The target is a DUF1573 domain-containing protein from Bacteroidota.

Target sequence: MDFNNNADQMEAAATPEFSGPTTSISFTKTNHDFGTLKEGIRVNEKFKFTNTGSEPLIITNAKGSCGCTVPDYPRNPIPPGGTGEIVVEYNSTNRSGNVTNTVTITANTQPAETTLRISANVVKES

Starting minibinder sequence: MSLEELLDLIHRLMQAIIRELMRQGNPELLQEATRDYQRFWQFRREYAERRRRARRRRRRRRSQ

A model of the two together, with the target as the first chain:
């Protein structure tokens, strides 16, 4: 347990980083297993979400853990009660075995970051 | 007015503009306003982080 860092992290988690209107985002799932894939293909999966708060939801960034994992997200604000999706593409080129990759979504929410995960077992043809 | 209070006001005004542009259905201005909001949000996060780091440095010096 970090002495001052733990207290600061607890306070930040209970209190927004700054005052200002935020909303909330709820995904129907945050994990997806593509199962067994051949090496050298592209697959995608949609991660559907709802703006469960009272302000327009604005996604400010989405970033994959590697170039093999590329997110696409709506650039328009999502109204309260509205829905949208993050499309995550995985490219299995030059991969093999069990892989796990992430996408970090940043938005005007508390907490600001949400992590999506994908996994696969990539096999080469013999 | 403190800087924090000004930032809070700007934040609320930017969201109000976005809400109005969504109501009007003005996609080009909405896209521009949304990009400005994204930059402002990033600025506020960075500003808050700098303040947290400064607070930790002062606390560490006093505990020595």
């Amino acid at each position: 347990m970090d002495f001052n860092n733990n207290a600061d992290q607890m306070e930040a988690a209970a209190t927004p980083e700054f005052s200002g209107p935020t909303t909330s985002i709820s995904f129907t799932k945050t994990n997806h297993d593509f199962g067994t894939l051949k090496e050298g293909i592209r697959v995608n999966e949609k991660f559907k979400f709802t703006n469960t708060g009272s302000e327009p939801l604005i996604i400010t960034n989405a970033k994959g853990s590697c170039g093999c994992t590329v997110p696409d997200y709506p650039r328009n604000p999502i109204p309260p009660g509205g829905t949208g999706e993050i499309v995550v593409e995985y490219n299995s080129t030059n991969r093999s075995g069990n892989v796990t990759n992430t996408v970090t979504i940043t938005a005007n929410t508390q907490p600001a970051e949400t992590t999506l995960r994908i996994s696969a077992n990539v096999v080469k043809e013999s | 007015m403190s800087l924090e209070e000004l930032l809070d006001l700007i934040h609320r005004l930017m969201q109000a503009i976005i809400r109005e542009l969504m109501r009007q259905g003005n996609p080009e201005l909405l896209q521009e306003a949304t990009r400005d909001y994204q930059r402002f949000w990033q600025f506020r996060r960075e500003y808050a982080e700098r303040r947290r780091r400064a607070r930790r440095r002062r606390r560490r010096r006093r505990s020595q």

Every structure and outcome described here is a computational prediction, not a measurement.

## Trial 1: Position 15

With methionine in place of Gln15, on the binder's first helix, predicted affinity rises. The glutamine lies against the target's Pro21 and hydrogen-bonds to its Glu55. Methionine gives up that bond but touches both Pro21 and Pro56, which suggests that a flexible, nonpolar side chain suits the space between these rings. This design becomes the running best.

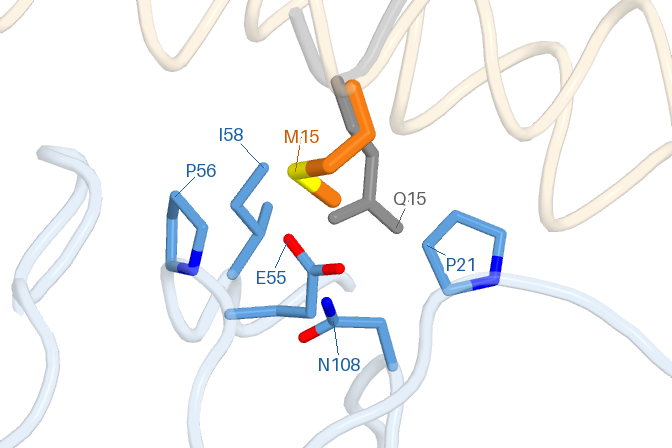
Methionine (orange) in place of the binder's Gln15 (gray), with target residues Pro21, Glu55, Pro56, Ile58 and Asn108 in blue. In every panel, a dashed line is a polar contact in that particular model; the discussion ignores those that don't recur across predictions.

## Trial 2: Position 41

Methionine in place of Trp41, on the second helix, is predicted to be tolerated, and the running best stands. The broad tryptophan ring reaches the target's Phe18, Thr22, Thr60, Ala107 and Asn108, whereas methionine reaches only Phe18 and Thr60. The binder's Arg45 trades its salt bridge with target Glu113 for a hydrogen bond to Thr60, and its Ala48 meets target Phe18. These adjustments may offset the lost surface.

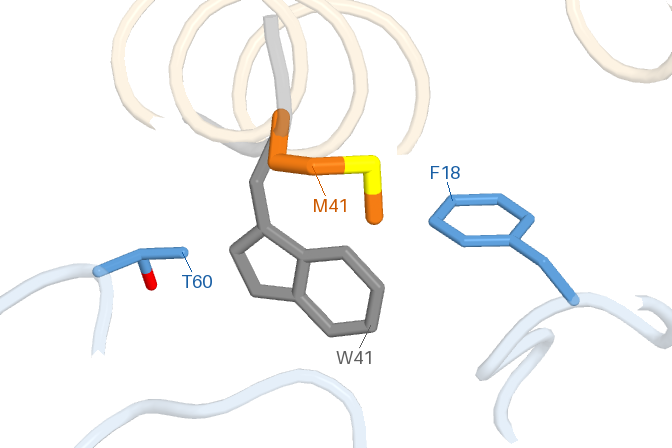
Methionine in place of Trp41 near target Phe18 and Thr60, with the old binder overlaid on the new pose.

## Trial 3: Position 42

Tyrosine in place of Gln42, on the second helix, leaves predicted affinity about the same. The glutamine only grazes the target's Thr60, and tyrosine finds no lasting partner, so little changes at the interface. Gln42 stays.

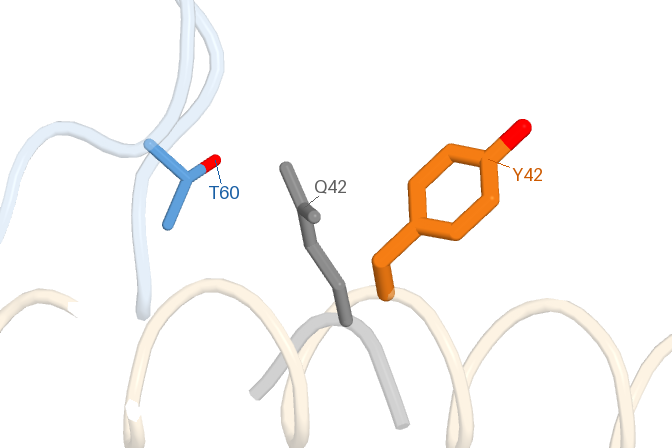
Tyrosine in place of Gln42, with target Thr60.

## Trial 4: Positions 30 and 37

With phenylalanine in place of both Leu30 and Tyr37, on the second helix, predicted binding is weaker. Phe30 keeps the contact with target Pro77 and adds Asn76, while Phe37, despite lacking a hydroxyl, still rests against target Ile58 and Asn108. The contacts do not explain the decline, and neither replacement is kept.

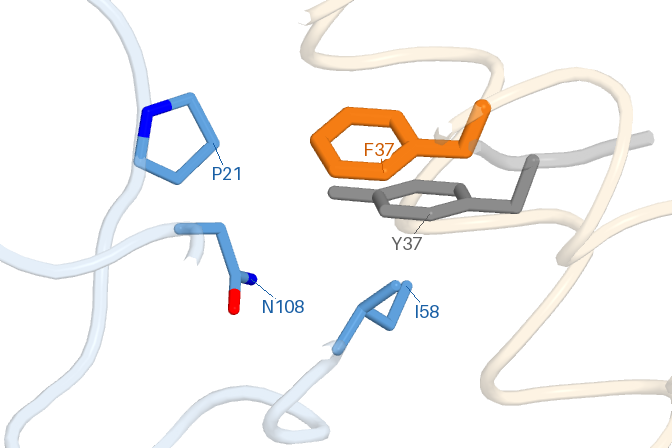
Phenylalanine in place of Tyr37, with target Pro21, Ile58 and Asn108.

## Trial 5: Positions 19 and 45

Tyrosine in place of Arg19, together with glutamine in place of Arg45, is predicted to be damaging. The arginines, one on each helix, form salt bridges with the target's Glu55 and Glu113, respectively. Their neutral successors still touch target Pro56 and Phe18 but cannot pair with a charge. Losing either bridge, or both, could account for the result, and both arginines stay.

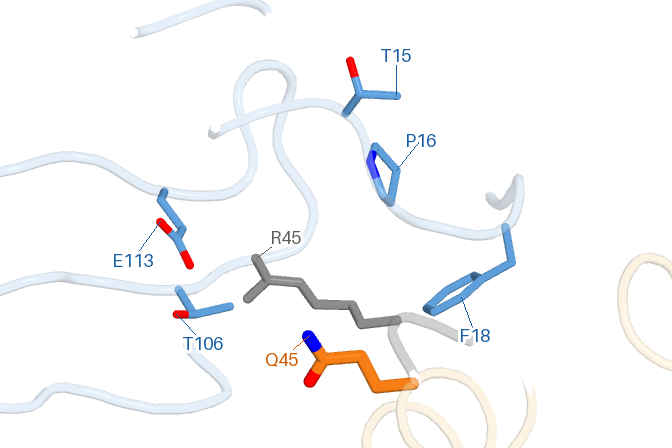
Glutamine in place of Arg45, with target Thr15, Pro16, Phe18, Thr106 and Glu113.

## Trial 6: Positions 11 and 30

With tryptophan in place of His11 and lysine in place of Leu30, predicted affinity falls sharply. On the first helix, Trp11 extends the histidine's contact with target Pro21 to Phe18 and Gly20, while the binder's Arg44 loses its hydrogen bond to the backbone of target Ser19. Lys30 touches target Pro77, as leucine does. The bulky ring may disturb its neighbors, or a charge may be unwelcome beside the nonpolar proline, but the trial cannot separate these effects. Both replacements are discarded.

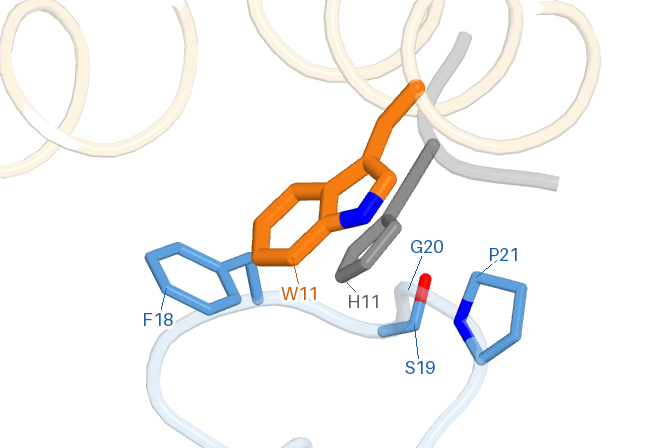
Tryptophan in place of His11, with target Phe18, Ser19, Gly20 and Pro21.

## Trial 7: Positions 38 and 52

When the second helix carries threonine in place of Gln38 and phenylalanine in place of Arg52, predicted affinity increases. The shorter Thr38 still touches target Thr60, but loses the glutamine's contact with Ile58 and its hydrogen bond to the Ile59 backbone. Arg52 has no consistent partner, whereas Phe52 lies against target Pro16, now also touched by the binder's Glu49. Aromatic rings pair well with proline, making this a plausible source of the gain, although neither replacement is tested alone. Both enter the running best.

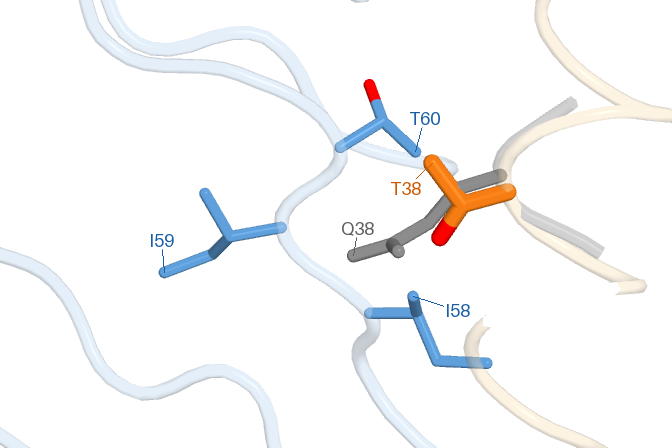
Threonine in place of Gln38, with target Ile58, Ile59 and Thr60.

## Trial 8: Positions 8 and 19

Valine in place of Asp8 and alanine in place of Arg19, both on the first helix, give weaker predicted binding. Valine touches target Ser19 but cannot reproduce the aspartate's hydrogen bond to it. Alanine loses the salt bridge with target Glu55 and scarcely reaches Pro56. New contacts elsewhere apparently fail to make up for these polar interactions, and the running best is unchanged.

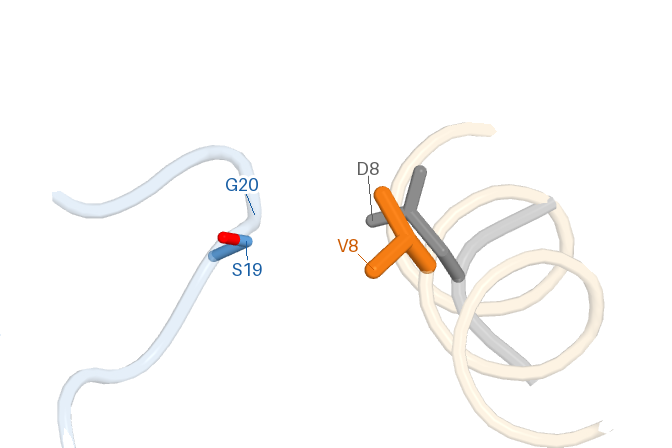
Valine in place of Asp8, with target Ser19 and Gly20.

## Trial 9: Positions 4 and 49

With methionine in place of Glu4 and isoleucine in place of Glu49, predicted affinity decreases. Glu4, early in the first helix, only brushes target Phe18, while Glu49, on the second, rests against target Pro16. Neither new side chain holds a target contact, so the pair may add exposed nonpolar surface for no return. Both glutamates stay.

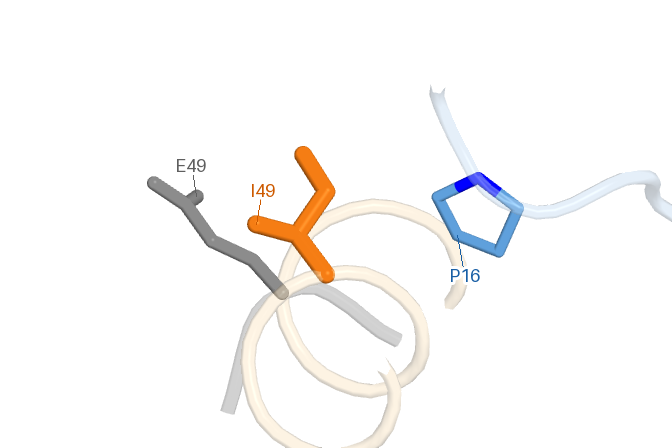
Isoleucine in place of Glu49, with target Pro16.

## Trial 10: Position 60

Histidine in place of Arg60 leaves the design about as likely to bind, by the model. This position lies near the far end of the second helix, where neither side chain engages the target consistently. The replacement is not carried forward.

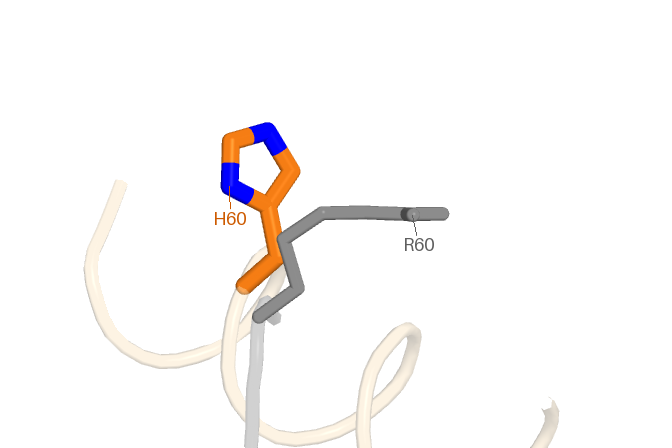
Histidine in place of Arg60, with no target residue near enough to show.

## Trial 11: Position 8

Leucine in place of Asp8 is predicted to be damaging. The hydrogen bond to target Ser19 disappears, and leucine only skims Ser19 and Gly20. The binder's His11 also loses touch with target Phe18 and Gly20. Because this replacement comes alone, it suggests more directly that a short polar side chain suits this target loop better than a hydrophobic one. Asp8 stays.

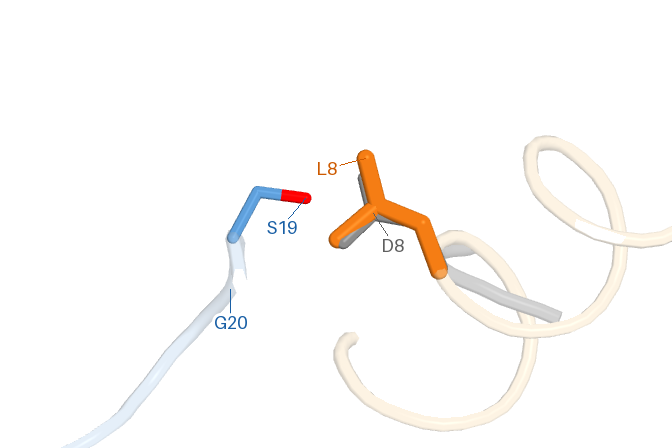
Leucine in place of Asp8, with target Ser19 and Gly20.

## Trial 12: Position 22

With tyrosine in place of Met22, late in the first helix, predicted affinity falls. Methionine spans the target's Pro56, Pro77 and Pro79, but tyrosine meets only Pro79. A flexible chain probably follows this cluster of prolines better than a rigid ring can, and Met22 is retained.

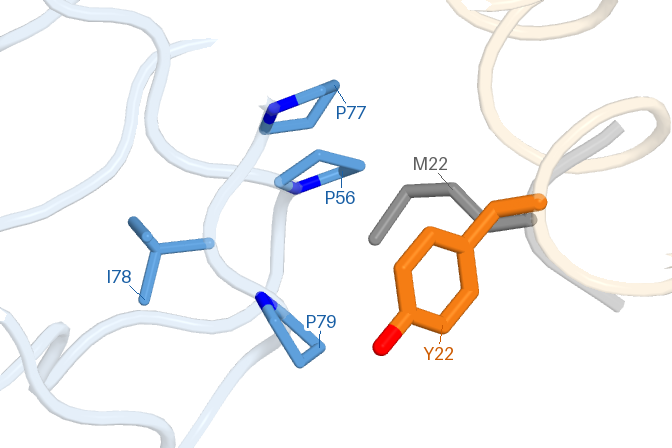
Tyrosine in place of Met22, with target Pro56, Pro77, Ile78 and Pro79.

## Trial 13: Positions 8 and 18

Histidine in place of Asp8 and leucine in place of Ile18 make the design less likely to bind, by the model. Histidine preserves hydrogen bonding to target Ser19 and adds a bond to its backbone. Further along the first helix, Ile18 touches target Pro56, Ile58 and Pro77, whereas the differently branched leucine keeps only Ile58. That poorer fit may be responsible, though the aspartate's charge is also gone. Neither replacement is kept.

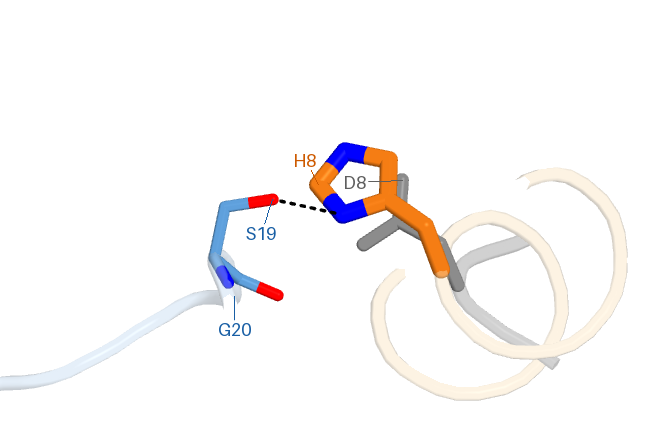
Histidine in place of Asp8, with target Ser19 and Gly20.

## Trial 14: Positions 8 and 18 again

With glutamine in place of Asp8 and leucine in place of Ile18, predicted binding is weaker than for the running best, which stands. Glutamine also hydrogen-bonds to target Ser19, and leucine again misses target Pro56 and Pro77. The repetition casts suspicion on Leu18. However, every design lacking Asp8 has fared worse, so a hydrogen bond alone may not substitute for the aspartate.

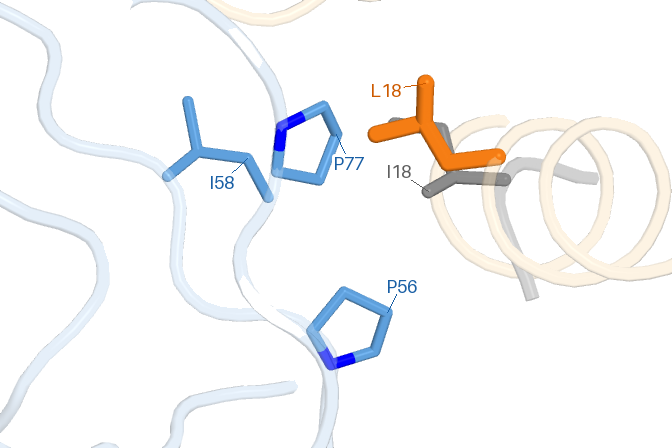
Leucine in place of Ile18, with target Pro56, Ile58 and Pro77.

## Trial 15: Position 59

Leucine in place of Arg59, near the end of the second helix, is predicted to be tolerated. The arginine forms a salt bridge with target Glu11, and leucine offers no regular contact in exchange. This peripheral bridge seems to contribute little, perhaps because water screens its charges. With nothing gained, Arg59 stays.

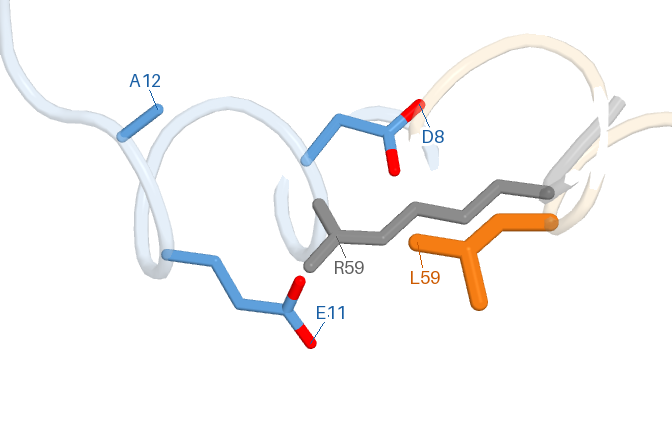
Leucine in place of Arg59, with the target's Asp8, Glu11 and Ala12.

## Trial 16: Positions 19 and 44

With serine in place of Arg19 and methionine in place of Arg44, predicted affinity decreases. The short serine hardly reaches target Glu55 and Pro56, and the salt bridge is lost. On the second helix, Met44 still touches target Phe18 but drops the hydrogen bond to the Ser19 backbone. Every trial that removes Arg19 fares worse, which suggests that it matters, although each includes another replacement. Both arginines are retained.

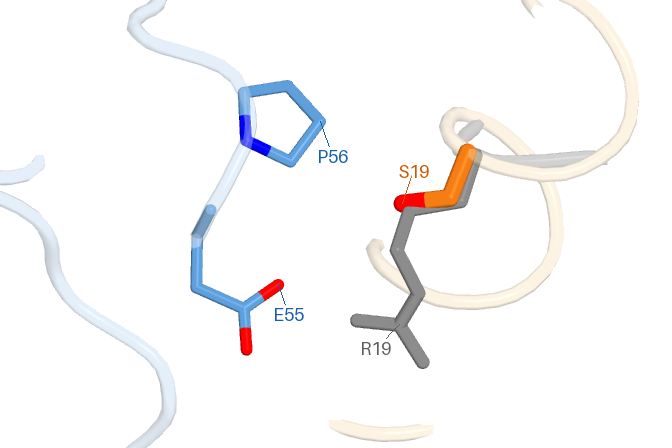
Serine in place of Arg19, with target Glu55 and Pro56.

## Trial 17: Positions 41 and 49

Methionine in place of Trp41 and arginine in place of Glu49 leave predicted affinity essentially unchanged. Of the tryptophan's wide footprint on the target, methionine keeps only Phe18, and Arg49 loses the glutamate's contact with target Pro16. As in trial 2, the binder's Arg45 gains a hydrogen bond to target Thr60 and its Ala48 meets target Phe18, possibly in compensation. Neither replacement is adopted.

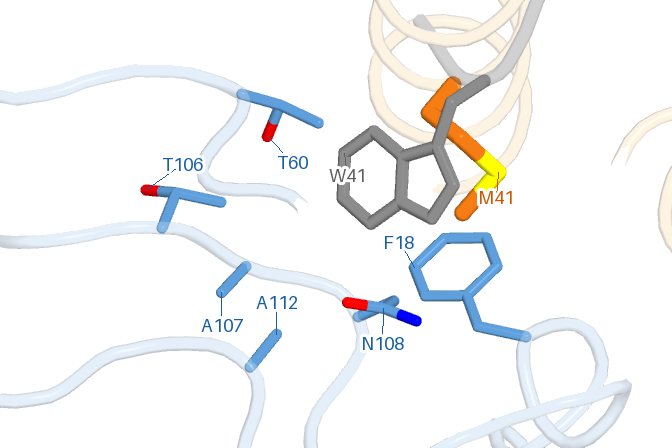
Methionine in place of Trp41, with target Phe18, Thr60, Thr106, Ala107, Asn108 and Ala112.

## The overall best design

The best design comes from trial 7 and carries Met15, Thr38 and Phe52. Its predicted binding is far stronger than that of the starting design, and its interface is modelled with confidence.

Final sequence: MSLEELLDLIHRLMMAIIRELMRQGNPELLQEATRDYTRFWQFRREYAERRFRARRRRRRRRSQ

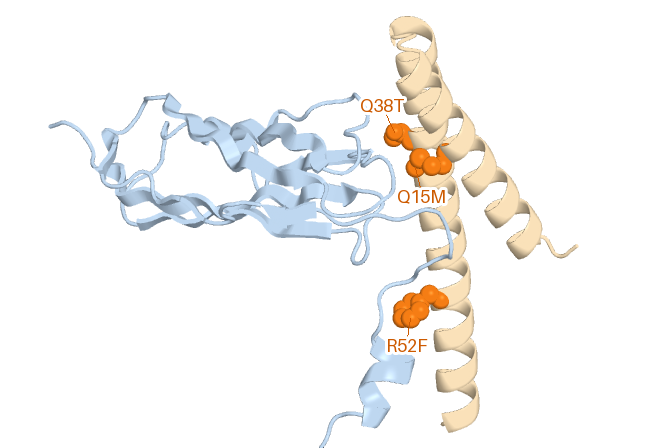
The final complex, with the target in pale blue, the binder in pale orange and the replaced side chains as orange spheres.

## What this target wants from a binder

The predictions favor nonpolar side chains shaped to the target's proline-rich loops. On the binder's first helix, flexible Met15 and Met22 and beta-branched Ile18 together cover target Pro21, Pro56, Ile58, Pro77 and Pro79. On the second, Leu30 and Tyr37 meet target Pro77 and Ile58, and a small Thr38 at target Thr60 is favored jointly with an aromatic Phe52 at target Pro16. Binder position 41, beside target Phe18, accepts either tryptophan or methionine.

Around this nonpolar surface, the predictions favor keeping the binder's Asp8 to hydrogen-bond with target Ser19 and its Arg19 to pair with target Glu55. The case for its Arg44 and Arg45 is less certain, since their bonds to target Ser19 and Glu113 vanish without evident cost in the Met41 designs. The replacements tried at binder positions 42, 59 and 60 make little difference.

The predictions argue most directly against leucine at binder position 8 and tyrosine at 22. Paired trials also count against leucine at 18, removal of Arg19, phenylalanines at 30 and 37, methionine at 4 with isoleucine at 49 and, most strongly, tryptophan at 11 with lysine at 30.